# Reshaping a minibinder against a DUF4440 protein

Our target was a DUF4440 domain-containing protein from Bacillota.

Target sequence: MKDAIQTSKTIWNAMHEENKEALETYIMPNAWFVHMGITADRDEEIAIIMKRGIVYDTINIEKQEVNTVGPVTFVYSKMKLTAIVNGQSVTNPFVVTEAYIEEEGKLRLASMSYTRINY

Starting binder, 65 residues: SELEEVRRRKREGHRRLRELRRELEGTKPESEEGRRRRREIRIAILDAVIYIGILLDSMEEKLLQ

Backbone model:
Amino acid sequence: MKDAIQTSKTIWNAMHEENKEALETYIMPNAWFVHMGITADRDEEIAIIMKRGIVYDTINIEKQEVNTVGPVTFVYSKMKLTAIVNGQSVTNPFVVTEAYIEEEGKLRLASMSYTRINY
Amino acid sequence: SELEEVRRRKREGHRRLRELRRELEGTKPESEEGRRRRREIRIAILDAVIYIGILLDSMEEKLLQ
């Protein structure tokens, strides 16, 4: 069928490479993203990436866990994200919740939520 | 101090965020021009939240360790 881990890695690579076409291919047009309690739709998320409002310098995925609940396949990606924001480099730990649905035989992202780890 | 400067920037960022939210509420969504402006404001809000939450909060945390 489809490999949620492979789809997840493709999307993270597309964010790192700022590949708008890949992001539009693998992300549902009505998907939502959550950053620090703020919701953005797909086009807003892509716009901030393309404007380099956040630059994903290093995406270090430490662990990915998959859980399928009905029609939804979740990927929980534990990572350290080194980002450049306003010209400064900062590394933050996250668990990112990624929800995938199947559309026309392939998985596409329906939701992505960043949860910062507080140790 | 560096900590005081970070905290000053956070206060400025939160003031800007409040101003953006007020502008969003005052921008009509019914026209194409209004919808385009609202999207620009929403992107600016996202940028401000990233700046505060990803950069400034992280810097403050490090300085308080």
């Amino acid at each position: 069928m489809k490999d949620a881990i492979q789809t997840s890695k493709t999307i993270w690579n597309a964010m790192h490479e700022e590949n708008k076409e890949a992001l539009e291919t693998y992300i549902m047009p009505n998907a939502w993203f959550v950053h620090m309690g703020i919701t953005a739709d797909r086009d807003e998320e892509i716009a901030i990436i393309m404007k380099r409002g956040i630059v994903y310098d290093t995406i270090n995925i430490e662990k990915q866990e998959v859980n399928t609940v009905g029609p939804v396949t979740f990927v929980y990606s534990k990572m350290k994200l080194t980002a450049i924001v306003n010209g400064q480099s900062v590394t933050n730990p996250f668990v990112v919740t990624e929800a995938y649905i199947e559309e026309e035989g392939k998985l596409r992202l329906a939701s992505m939520s960043y949860t910062r780890i507080n140790y | 101090s560096e900590l005081e400067e970070v905290r000053r920037r956070k206060r400025e960022g939160h003031r800007r965020l409040r101003e953006l939210r007020r502008e969003l509420e005052g921008t009509k969504p019914e026209s194409e021009e209004g919808r385009r402006r609202r999207r620009e404001i929403r992107i600016a809000i996202l940028d401000a939240v990233i700046y505060i939450g990803i950069l400034l909060d992280s810097m403050e945390e490090k300085l308080l360790q």

Every structure and outcome you will meet here was predicted by computation, and none was measured in an experiment.

## 1. L46I

We began with L46I, in the binder's second helix, and predicted binding was essentially unchanged. Leucine had rested against the target's H35 and I48. Isoleucine, which branches closer to the backbone, kept I48 and traded H35 for I38, A40 and E44. Nearby, binder I43 and D47 lost some packing, while D47 gained a salt bridge to target K51. Perhaps these shifts cancelled. The starting design remained the parent, the best design so far and the basis for the next round.

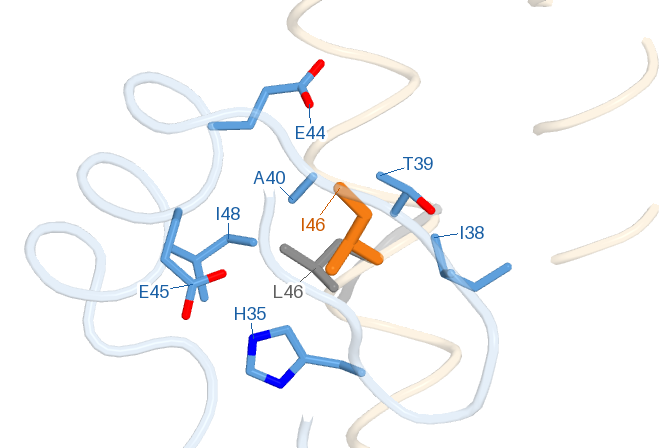
L46I near target H35, I38, A40, E44 and I48, with the old side chain in gray, the new one in orange and target residues in blue. These views use one predicted model apiece and draw its polar contacts as dashes; the text goes by what most predictions agree on, which may be fewer bonds.

## 2. R39Q+L46M

The pair R39Q+L46M scored below the parent and was dropped. Binder R39 had formed salt bridges with the target's D41 and E44, whereas neutral glutamine merely leaned on E44. Methionine kept leucine's partners, target H35 and I48, and added I38. The lost charge is a tempting explanation, but neither replacement was tried alone.

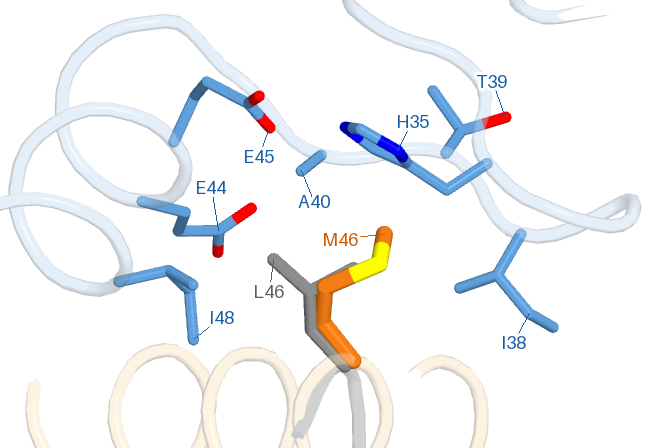
L46M beside target H35, I38 and I48.

## 3. V49L

V49L reduced predicted binding, so valine stayed. It had touched both M36 and I38 on the target, and leucine held only I38. Binder I43 and D47 also slipped away from target A47 and I48. My reading is that the longer side chain fitted this spot less well and disturbed its neighbours.

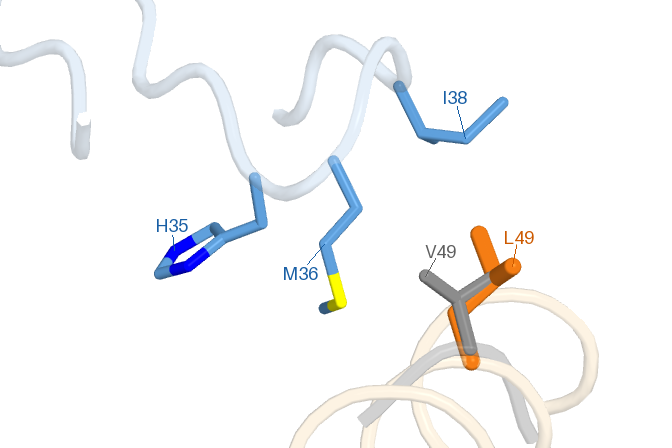
V49L with target H35, M36 and I38.

## 4. R42E

R42E was predicted to be very harmful and was discarded. The binder's arginine had hydrogen-bonded to the backbone of target T39 and lain against E44, forming a salt bridge with it. With glutamate, the binder could not be placed with confidence, so we have no new contacts to inspect. The chemistry suggests why: a hydrogen-bond donor was gone, and one negative charge would now face another.

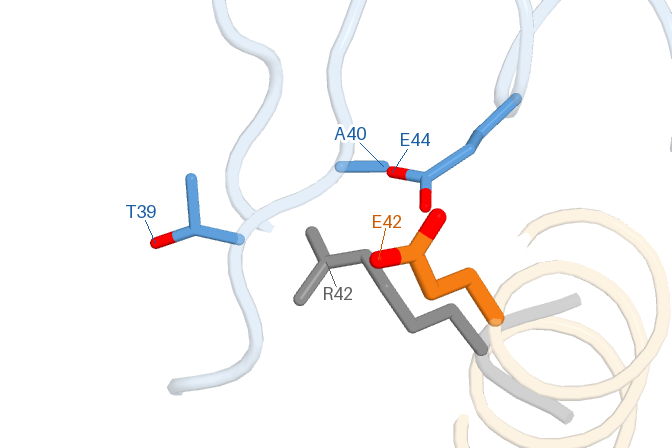
R42E next to target T39, A40 and E44.

## 5. Y51N+I54W

With Y51N+I54W, predicted binding improved, and this design became the parent. The binder's Y51 had packed against target N86, while asparagine only grazed V85 and N86.

Now look at binder position 54. Isoleucine had touched the target's M36 and F94, with a backbone hydrogen bond to N92. Tryptophan kept all of that and reached L81, A83, Y114 and the target's own I54. In the first helix, binder R9 also gained a hydrogen bond to target Q88. A broad ring filling a hydrophobic pocket is an appealing explanation, though this round could not separate the two replacements.

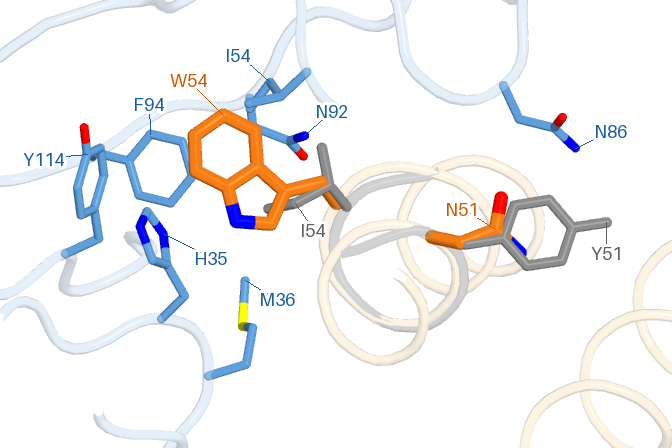
Y51N+I54W among target M36, I54, N86, N92, F94 and Y114.

## 6. L55N

L55N scored below the new parent and was set aside. Binder L55 had covered the target's V85, Q88 and V90, and asparagine retained only V85. The hydrogen bond to target Q88 passed from binder R9 to binder E2. A polar amide probably made a poor cover for two valines.

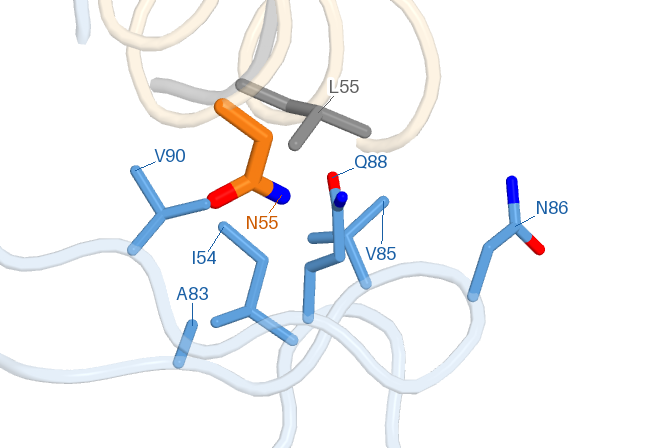
L55N facing target V85, Q88 and V90.

## 7. R39K

R39K was predicted to be harmless, though it brought no gain and was not kept. Lysine gave up arginine's packing against target E44 but preserved the salt bridges to D41 and E44. Either positive side chain apparently served beside this acidic patch.

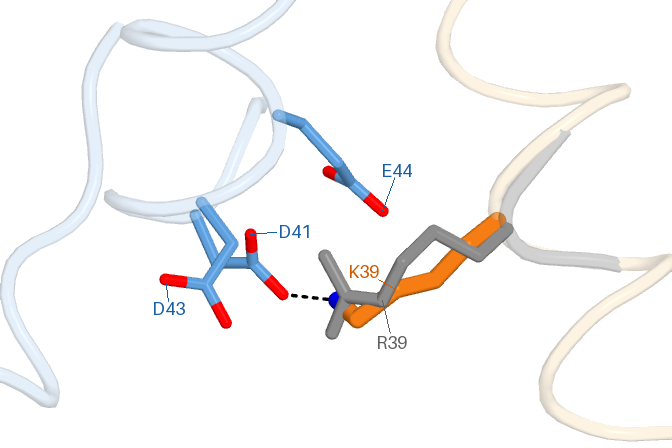
R39K near target D41, D43 and E44.

## 8. L55Y

Predicted binding fell with L55Y, and leucine stayed. Tyrosine still met the target's V85 and V90, but exchanged Q88 for A83, and binder R9 lost its hydrogen bond to Q88. So extra bulk was no advantage. A flat, rigid ring may have matched this surface less well than leucine's branched tip.

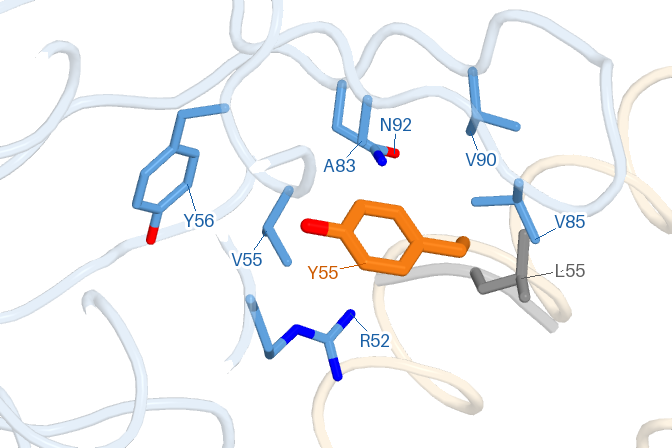
L55Y with target A83, V85 and V90.

## 9. L55S

L55S was also predicted to be harmful and was rejected. Where leucine had packed against target V85, Q88 and V90, serine only brushed the last two. Binder R9 again let go of Q88, and new contacts from binder I50 and W54 to target H35 did not compensate. Taken together, these variants suggested that position 55 needed both leucine's hydrophobicity and its shape.

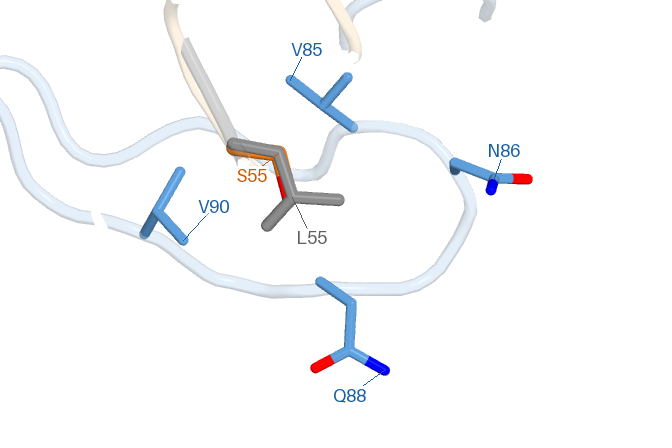
L55S opposite target V85, Q88 and V90.

## 10. I50L

I50L left predicted binding about where it was, and the parent stood. Both side chains touched target I54, but leucine met H35 in place of V85. Meanwhile, binder W54 picked up V85, and binder N51 hydrogen-bonded to target N86. This position seemed able to take either hydrophobic shape.

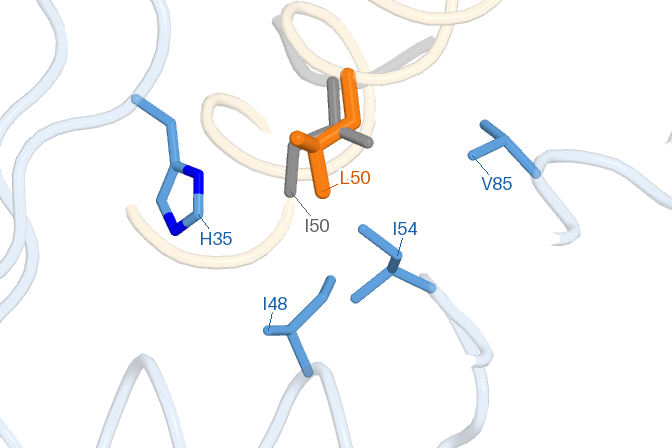
I50L among target H35, I48, I54 and V85.

## 11. R21E

R21E, in the binder's first helix, was predicted to be harmless and was not carried forward. Arginine had only skimmed target I38, and glutamate made no lasting contact with the target. Compare this with R42E. The same charge reversal mattered little here, presumably because there was no salt bridge to the target to break.

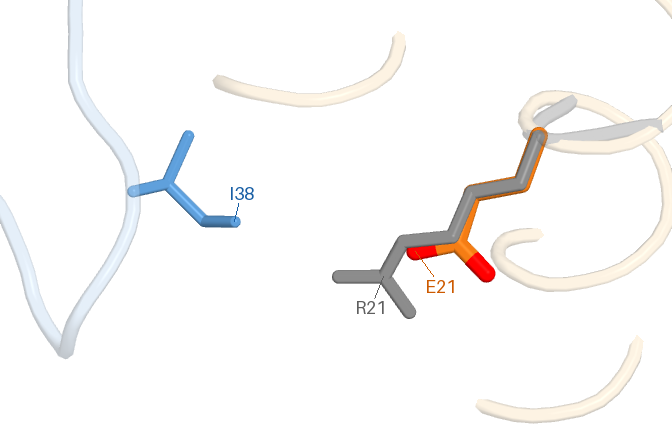
R21E near target I38.

## 12. G53V

G53V scored above the parent and took its place. The binder's glycine, with no side chain, had hardly reached target M36. Valine packed against that methionine, and its backbone hydrogen-bonded to target R116.

The neighbours adjusted too. Binder W54 gained a hydrogen bond to target H35, I50 reached target I48, and L46 traded target H35 for A40, while V49 lost M36. Valine probably filled a gap, and replacing a flexible glycine may also have steadied the helix.

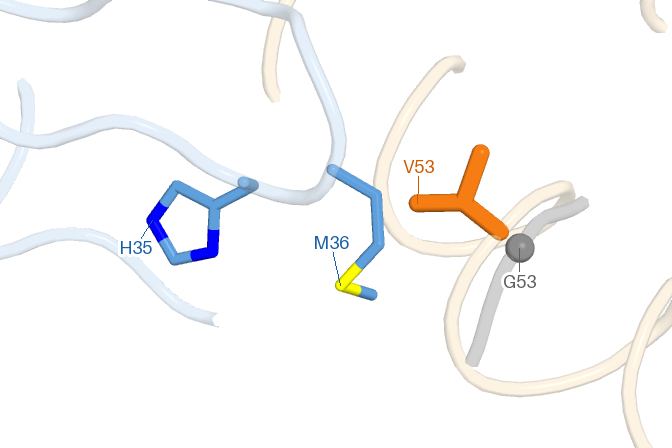
G53V beside target H35 and M36.

## 13. R42E+N51S

R42E+N51S scored far below the parent and was discarded. Binder R42 had been packed and salt-bridged against target E44, while N51 had only lightly touched V85 and N86. After the replacements, no reliable binding arrangement emerged. R42E had done this on its own in round 4, making it the likely cause, and we learned little about serine.

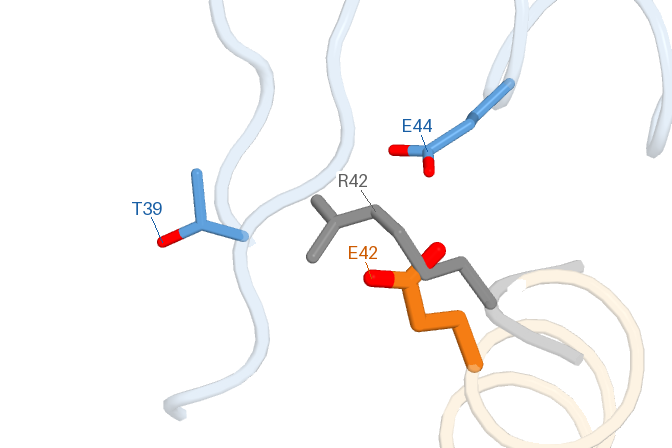
R42E with target T39 and E44.

## 14. L55Y

On this parent, L55Y sharply reduced predicted binding, so leucine was retained. Yet tyrosine touched the same target residues as leucine: V85, Q88 and V90. The hydrogen bond from binder R9 to target Q88 disappeared, but that had also happened in round 8, where the penalty was smaller. The contacts did not explain the size of this drop.

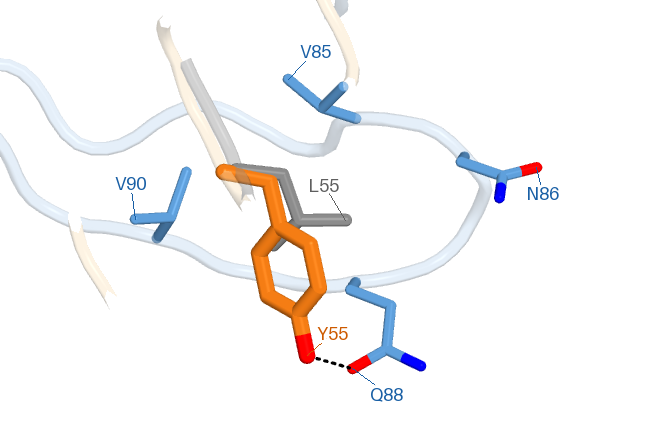
L55Y against target V85, Q88 and V90.

## 15. K62R

K62R made no real difference to predicted binding, and the parent was kept. Near the end of the binder's second helix, lysine had hydrogen-bonded to the backbone of target T91. Arginine found no stable partner on the target, which suggests that this outlying bond contributed little.

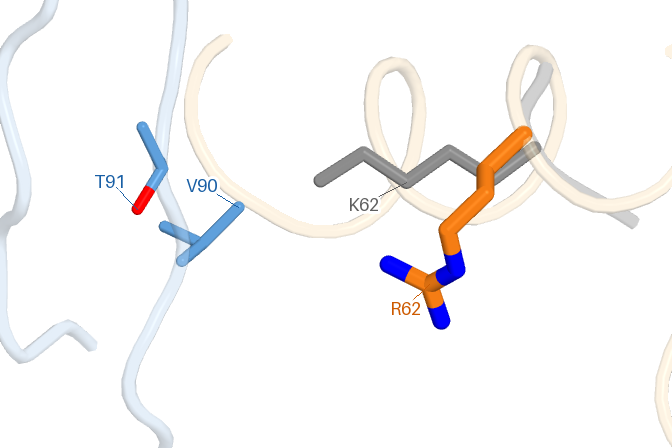
K62R near target V90 and T91.

## 16. W54L

W54L was predicted to be very harmful, and tryptophan stayed. Leucine kept the target's M36 and F94 and the backbone hydrogen bond to N92, against which it also packed. But it lost target I54, L81, A83 and Y114, along with both packing and hydrogen bonding to H35.

Here position 54 changed alone, so we had direct evidence that tryptophan mattered in the model. Both leucine and the original isoleucine were probably too small for the pocket, and neither could donate the ring's hydrogen bond.

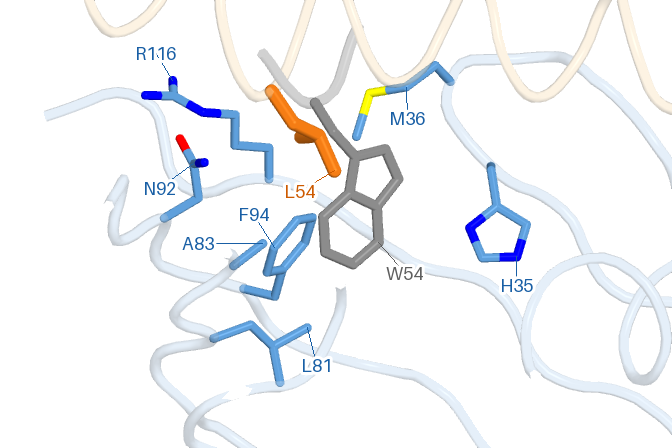
W54L among target H35, M36, L81, A83, N92 and F94.

## 17. L46I

This time L46I was predicted to be helpful, and it gave us a new parent. Leucine had been touching target A40, E44 and I48. Isoleucine kept those and added I38. Binder R42 regained its hydrogen bond to the backbone of target T39, I50 reached target H35, and W54 reached target Y56, although R42, I43 and D47 each lost some packing.

Remember that this replacement was neutral in round 1. There it cost position 46 its contact with target H35, whereas here leucine had already left H35 and W54 was engaging it. That may explain the difference, and it shows why a replacement can be worth revisiting once its surroundings have changed.

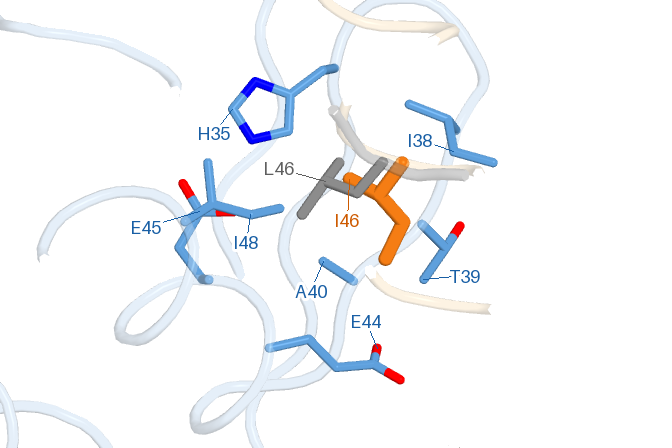
L46I with target I38, A40, E44 and I48.

## 18. D47L

D47L scored level with the parent and was not adopted. The binder's aspartate had formed a salt bridge with target K51. Leucine instead packed against the target's I48, K51 and G53, while binder I50 lost target I48. Hydrophobic contact apparently made an even trade for the charge pair.

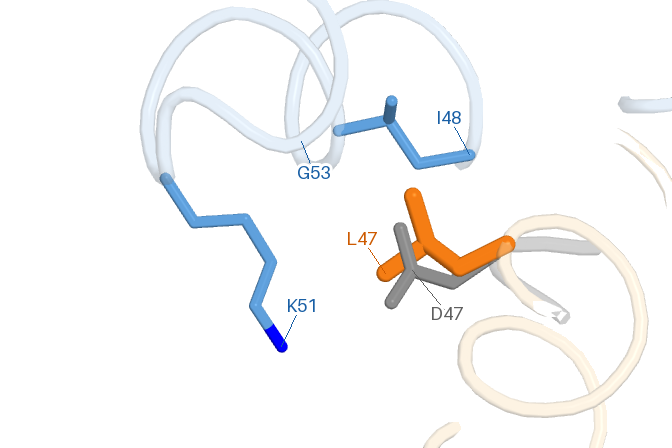
D47L beside target I48, K51 and G53.

## What this target wants

The best design came from round 17 and carried L46I+Y51N+G53V+I54W. It scored far above the starting binder, and its interface was predicted with confidence.

Final binder: SELEEVRRRKREGHRRLRELRRELEGTKPESEEGRRRRREIRIAIIDAVINIVWLLDSMEEKLLQ

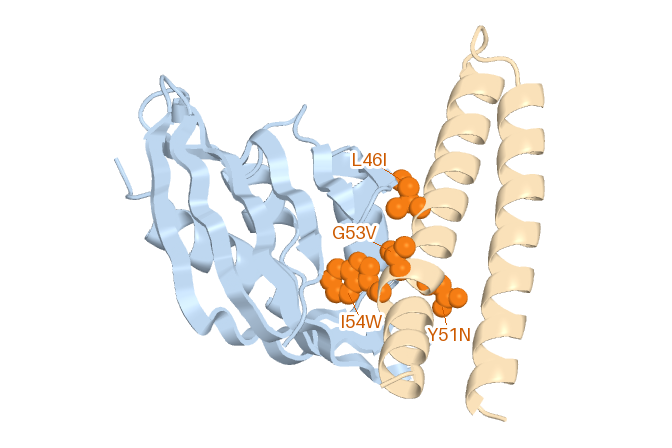
The final complex, with the target in pale blue, the binder in pale orange and side chains that differ from the start as orange spheres.

So what should you take away? The predictions favored an interface carried by the binder's second helix, with three positions standing out. At 54 they favored tryptophan, filling the pocket formed by target M36, I54, Y56, L81, A83, F94 and Y114 and hydrogen-bonding to H35. At 55 they favored leucine, over target V85, Q88 and V90. At 42 they favored arginine, pairing with target E44 and the backbone of T39.

Around these, the models preferred compact, branched hydrophobic side chains: valine at 53 against target M36, valine at 49 against target I38 and, once the other replacements were in place, isoleucine at 46. They were more tolerant at binder positions 21, 47, 50 and 62, and accepted either positive residue at 39. The value of asparagine at 51 was never isolated.

The predictions argued against a negative charge at 42, a smaller side chain at 54, a longer one at 49 or glycine at 53, and against putting a small polar residue or tyrosine in place of the leucine at 55.